# Designing a minibinder against NrdR

The target is the transcriptional repressor NrdR from Bacilli.

Target sequence: MEQTPLLVIKKNGTREEFNREKILKGVIRAAEKRPVTMEQMTGLVDDVERQLRQTGDNEVSSKDIGEAVMTRLSGIDDVAYIRFASVYRQFKDMNVFMKELQEMMARGNHHPDGPAPAPKQEKGKKK

Starting binder: SELEELFRDLRRIFERYQETMNVKEKIRLLKELIKKTERYIKKAKGEERRKMEKLRDILEFMREQAKEIEERLREAGVKDTPQSLLKFINDME

Structure prediction before any mutation:
């Protein structure tokens, strides 16, 4: 079975060949100084490429790539995820970004059944 | 909590950040966000301090990205206008 080039449809309508090195560089930058191994990052990019090629289409949107990366990165490191999302989602909807940021801060120690954040309210400080 | 108070203090600055389409202004606002966050870090302890440090790290990452955009705009001779910034950002992906 021959491997055809996978084309990325950018928002401006132009097409470029899927470039895993470009994606990997973005992931590495987002994970800088985070406890994320090169094996995790290369494996993530391999999984994204495999997912995109399995659809049978030879064209994908840059949106599909960004979402696939963010989905997997959210399961690896919360700061790297938000850093990547800040680049991908910037200028689109700051309310969504702010919500995701606040949710990350509320989790802190990752506790799926944990209580609401900040059970201790500051008394008399500010409204 | 102190973290909730920090987010309240940052809200107006984030709103201005979203509204501006000038990369120099975005960098200035990110510096302001970082400075306020650092003031809260100095007073915070334990887990709240760690969360605030995560926020600062994210904001510094965002500022570094904006500075790279600014440098690439300058090297390319592209003016810092809303249309140029949107096009450049869309091309980076």
């Amino acid at each position: 079975m021959e491997q055809t080039p996978l084309l990325v449809i950018k928002k401006n309508g132009t097409r470029e060949e899927f470039n895993r090195e470009k994606i990997l560089k973005g992931v590495i930058r987002a994970a800088e100084k985070r406890p994320v191994t090169m094996e995790q990052m290369t494996g993530l990019v391999d999984d994204v490429e495999r997912q995109l090629r399995q659809t049978g289409d030879n064209e994908v949107s840059s949106k599909d790539i960004g979402e696939a990366v963010m989905t997997r990165l959210s399961g690896i490191d919360d700061v790297a995820y938000i850093r990547f999302a800040s680049v991908y989602r910037q200028f689109k909807d700051m309310n969504v970004f702010m919500k995701e940021l606040q949710e990350m801060m509320a989790r802190g120690n990752h506790h799926p059944d944990g209580p609401a954040p900040a059970p201790k309210q500051e008394k008399g400080k500010k409204k | 909590s102190e973290l909730e108070e920090l987010f309240r203090d940052l809200r107006r600055i984030f709103e201005r950040y979203q509204e501006t389409m000038n990369v120099k202004e975005k960098i200035r606002l990110l510096k302001e966000l970082i400075k306020k966050t650092e003031r809260y870090i100095k007073k915070a302890k334990g887990e709240e301090r760690r969360k605030m440090e995560k926020l600062r790290d994210i904001l510094e990452f965002m500022r570094e990205q904006a500075k790279e955009i600014e440098e690439r705009l300058r090297e390319a001779g592209v003016k810092d206008t809303p249309q140029s910034l949107l096009k450049f950002i869309n091309d980076m992906e």

All structures and binding outcomes here are computed predictions, untested by experiment.

## The binder's tail

Problem: Binder M92 grazes target K22, while binder E93 makes a backbone hydrogen bond to K22 and rests on target Y88. Does M92→N/E93→Q do anything to binding?

Solution: Yes, it strengthens predicted binding, and this mutant becomes the parent, the design that further swaps build on. N92 has no lasting contact, and Q93 only brushes target K10, K22, V87, Y88 and Q90. The contacts do not explain the gain.

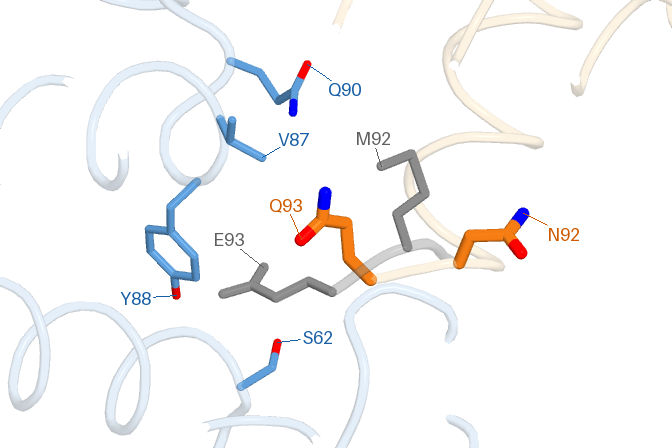
M92→N/E93→Q near target V87, Y88 and Q90, with old side chains gray, new ones orange and target residues blue. Dashes in these pictures mark polar contacts in a single prediction; the text counts only contacts that most of the models share.

Problem: Binder N90, in helix 4, lies against target K11. Would N90→S count as affinity-maturing?

Solution: No, predicted affinity stays flat, and the parent stays. Serine hardly reaches K11, suggesting that this contact contributes little.

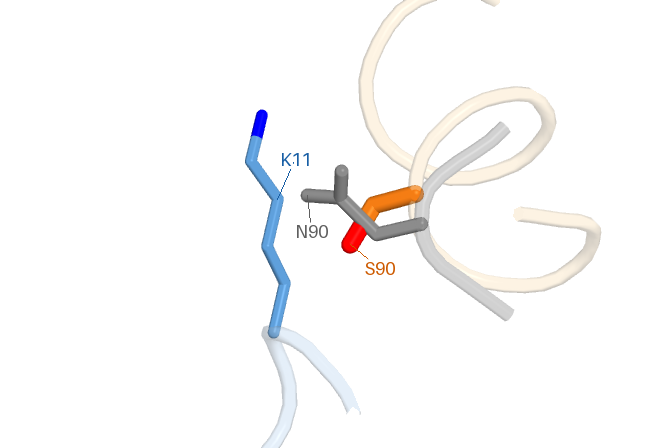
N90→S beside target K11.

## Helices 3 and 1

Problem: Binder I58 packs against target I82, and binder E68 forms a salt bridge with target R29. Would I58→V/E68→A hurt how the binder sticks?

Solution: Yes, it is predicted to hurt badly. V58 touches target I82 and F97, but A68 loses the bridge, and hydrogen bonds to the backbone of target M94 and K10 disappear. Either the lost charge pair or the smaller hydrophobic side chain could be responsible.

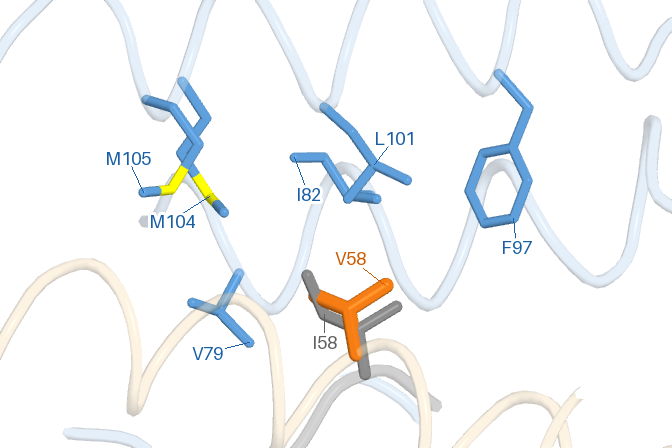
I58→V among target I82, F97, L101 and M104.

Problem: Binder Y17, in helix 1, rests on target M94. Would Y17→F be a step backward?

Solution: Yes, predicted binding worsens sharply, and the mutant has no reliable placement on the target. Only a hydroxyl is removed, and the parent's contacts do not explain so large an effect.

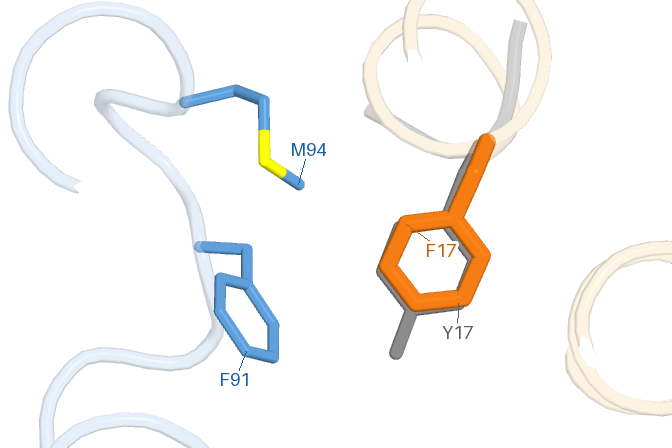
Y17→F laid onto the parent's pose, near target F91 and M94.

Problem: Binder F7 covers target M98, L101, Q102 and M105. Binder Q18 touches target M94 and hydrogen-bonds to the backbone of K92 and M94. Binder N22 has no steady partner, and Q65 meets target V87. What does F7→M/Q18→E/N22→Q/Q65→T do to the interaction?

Solution: It tightens the modelled interaction, giving a new parent. M7 keeps target L101, Q102 and M105, while binder L10 picks up M98. E18 stays on target M94 and bonds to the backbone of D93, Q22 remains free, and T65 hydrogen-bonds to target R29. Flexible methionine may let neighbouring side chains settle better, but no swap can be credited alone.

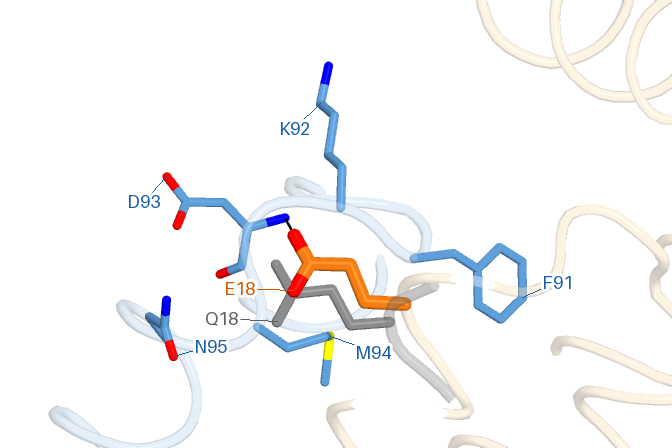
Q18→E beside target K92, D93 and M94.

Problem: Binder D57, in helix 3, only skims target R83. Does D57→H affect binding at all?

Solution: Yes, it greatly weakens predicted binding, leaving no dependable bound structure. Aspartate may complement the arginine's positive charge even with little direct contact, whereas histidine is bulkier and mostly neutral.

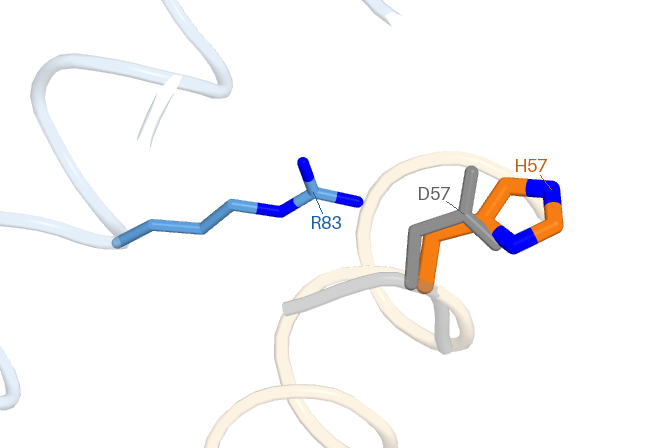
D57→H near target R83.

## Around target F91 and M105

Problem: Binder K26, in helix 2, leans on target F91, while binder L86, in helix 4, has no regular partner. Would K26→F/L86→E mature affinity?

Solution: No, it erodes predicted affinity, so the parent stands. F26 still meets F91 and E86 forms a salt bridge with target K92, though binder L55 leaves target L101. Perhaps replacing leucine with a charge disturbs the binder's own packing. An added salt bridge need not improve a design.

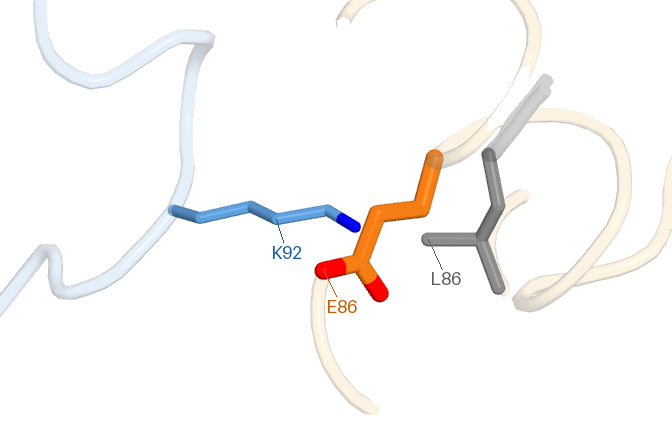
L86→E beside target K92.

Problem: Binder L55, in helix 3, packs against target L101 and M105. Would L55→I hurt binding?

Solution: No, it likely has no real effect in the model, and leucine stays. I55 keeps M105 but loses L101, so this spot seems to accept either hydrophobic shape.

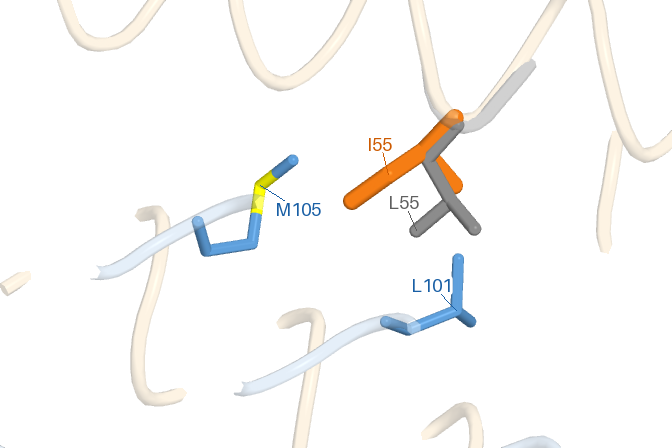
L55→I near target L101 and M105.

## Along helix 3

Problem: Binder L3 touches target M105, and binder F61 nestles among target R29, A30, R83 and V87. Would L3→F/F61→L set the binder back?

Solution: Yes, predicted binding is far worse, with no trustworthy docked arrangement. Leucine may underfill the space that the ring of F61 occupies, or the larger F3 may crowd M105.

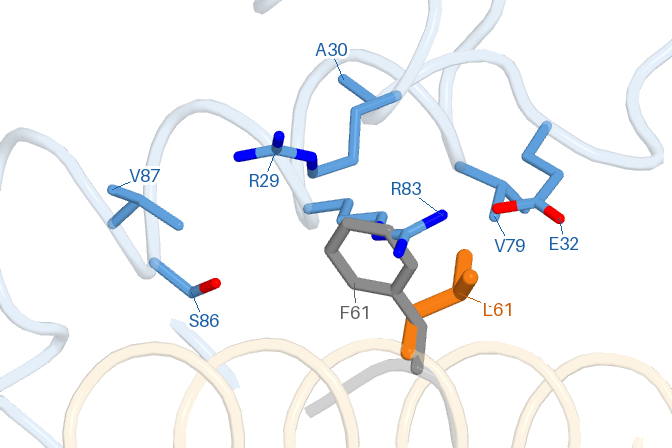
F61→L among target R29, A30, R83 and V87.

Problem: Binder L73, farther along helix 3, makes no sustained target contact. What does L73→M do to the interaction?

Solution: It tightens the predicted interaction, and this mutant is the new parent. M73 also stays clear of the target. Binder K54 gains target M104, while binder R11 loses a hydrogen bond to target Q102 and binder L55 leaves L101. The benefit is presumably indirect, perhaps through how the binder's helices sit together.

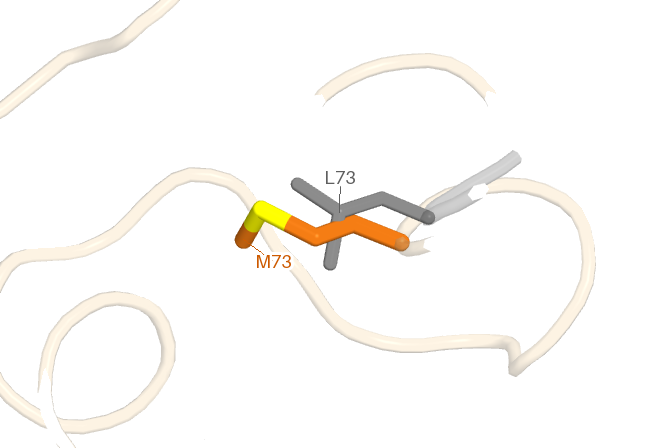
L73→M, with no target residue close enough to be drawn.

## The edges of the interface

Problem: Binder Y17 now rests on target F91, and binder L55 on target M105. Does Y17→F/L55→I do anything to binding?

Solution: Yes, it weakens predicted binding. F17 touches target F91 and M94, and I55 keeps M105, but binder K54 loses target M104 and a hydrogen bond to N109. That shift may contribute, though it cannot be assigned to either swap.

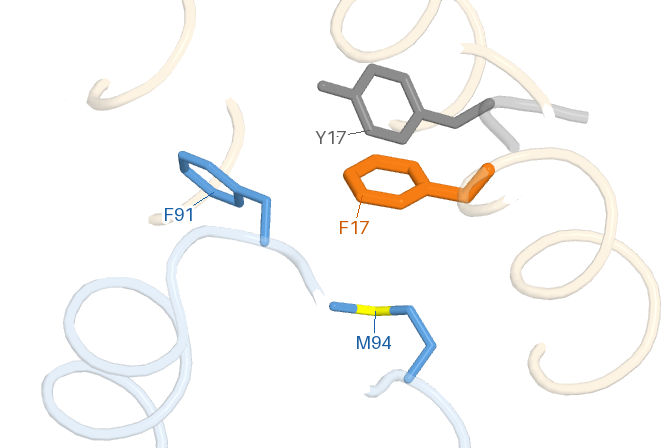
Y17→F near target F91 and M94.

Problem: Binder Y17 contacts target F91, and binder E68 pairs with target R29. Would Y17→E/E68→H be affinity-maturing?

Solution: No, predicted affinity declines. E17 still touches F91, but H68 has no steady partner and binder K26 leaves F91. A carboxylate probably suits this hydrophobic patch poorly. Both mutants that remove E68 fare worse, which suggests its salt bridge matters, although each carries another swap.

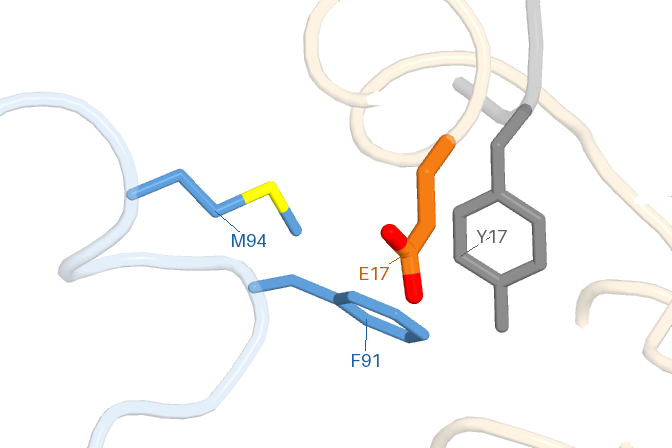
Y17→E near target F91 and M94.

Problem: Binder N90 lightly touches target K11 and N12. Would N90→I hurt the binder's hold?

Solution: Yes, it is predicted to hurt, even though I90 packs more closely against both. Since serine was tolerated, this polar loop seems to prefer a small polar neighbour to a branched hydrophobic one.

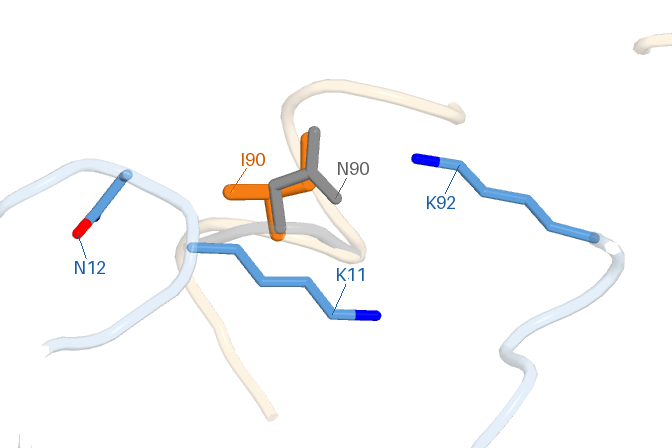
N90→I beside target K11 and N12.

Problem: Binder M7 spans target L101, Q102 and M105, and binder T65 now sits against target V87. Would M7→V/T65→E be a step backward?

Solution: Yes, modelled binding worsens. E65 keeps V87 and adds a salt bridge with target R29, but V7 reaches only Q102. Valine is probably too short to cover the hydrophobic patch, though the glutamate may share responsibility.

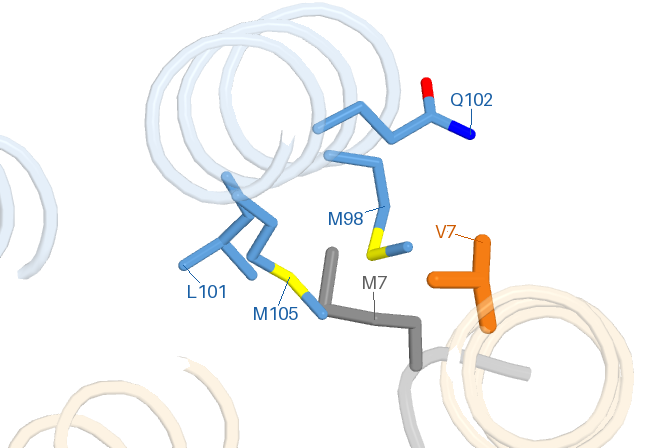
M7→V near target L101, Q102 and M105.

## The aromatic contacts

Problem: Binder Y17 lies on target F91 in the present parent. What does Y17→F alone do to the interaction here?

Solution: Nothing notable; the predicted interaction holds, and tyrosine stays. F17 touches target F91 and M94, while binder L3 loses target M105 and binder K54 loses its bond to N109. The same swap was very damaging in an earlier parent, so its effect appears to depend on the surrounding sequence.

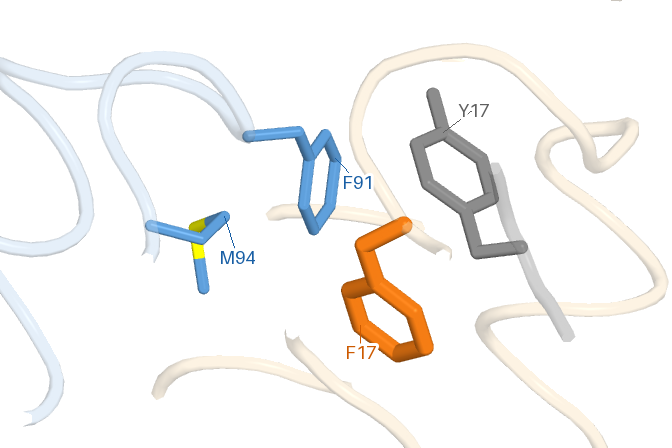
Y17→F beside target F91 and M94.

Problem: Binder F61 fits among target R29, A30, R83 and V87. Does F61→D change binding?

Solution: Yes, it weakens predicted binding drastically, and no convincing complex emerges. Nearby arginines might seem to invite an acid, but the site probably needs a broad nonpolar ring against alanine, valine and the arginines' carbon chains. That also fits the earlier mutant carrying F61→L.

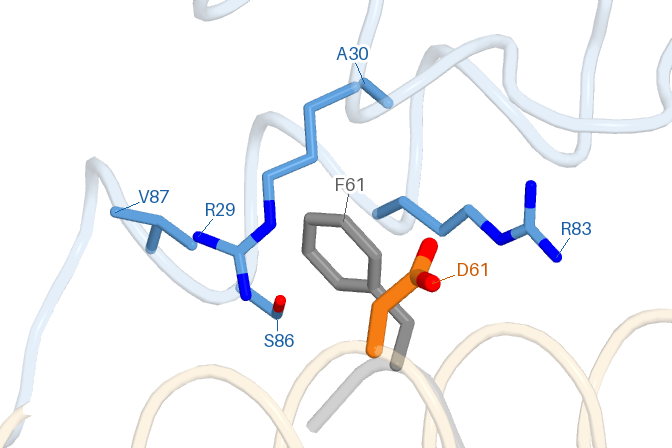
F61→D laid onto the parent's pose, among target R29, A30, R83 and V87.

Problem: Binder Y17 packs against target F91, while binder R56, in helix 3, has no stable target contact. Would Y17→F/R56→L mature affinity?

Solution: No, predicted affinity stays level, and neither swap is kept. F17 again meets target F91 and M94, and L56 finds no partner. The result matches Y17→F alone in this parent, suggesting position 56 matters little.

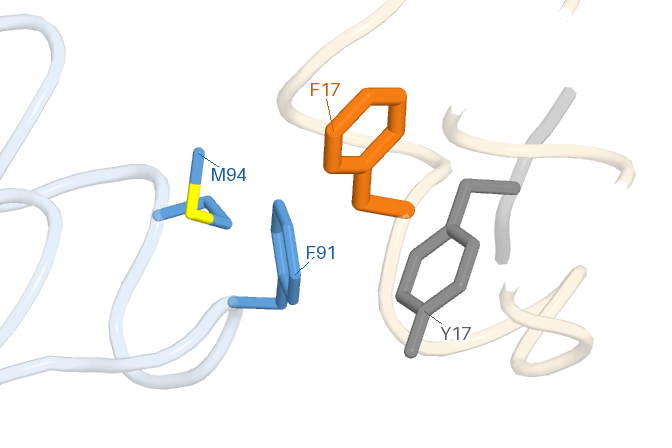
Y17→F next to target F91 and M94.

## What NrdR wants from a binder

The best design carries F7→M/Q18→E/N22→Q/Q65→T/L73→M/M92→N/E93→Q. Its interface is confidently modelled, and it is predicted to bind far better than the start.

Final binder: SELEELMRDLRRIFERYEETMQVKEKIRLLKELIKKTERYIKKAKGEERRKMEKLRDILEFMRETAKEIEERMREAGVKDTPQSLLKFINDNQ

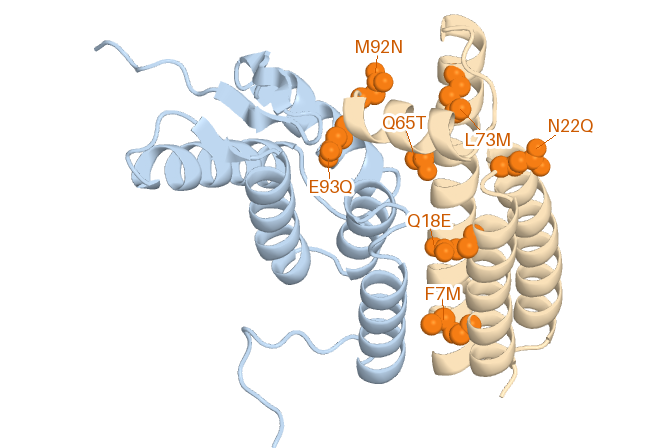
The whole final complex, with the target pale blue, the binder pale orange and side chains that differ from the start as orange spheres.

The predictions favor a hydrophobic face built from helices 1 and 3. Binder F61 has the clearest support, filling the site formed by target R29, A30, R83 and V87. Binder L3, M7, L10, F14, L55, I58 and M62 cover target I82 and the helix running from M94 to M105, with a long side chain apparently preferred at 7. An aromatic ring at binder position 17 suits target F91, and tyrosine is the safer choice.

Around that face, the predictions favor acids at binder positions 57 and 68, near target R83 and R29, and a small polar residue at 90. The final model also pairs binder K54 with target D78 and binder D91 with target K10 and N12, though neither was varied. Methionine at binder position 73 helps without touching the target.

The predictions argue against shrinking or charging F61, placing histidine at 57 or isoleucine at 90, and adding salt bridges at the expense of hydrophobic packing.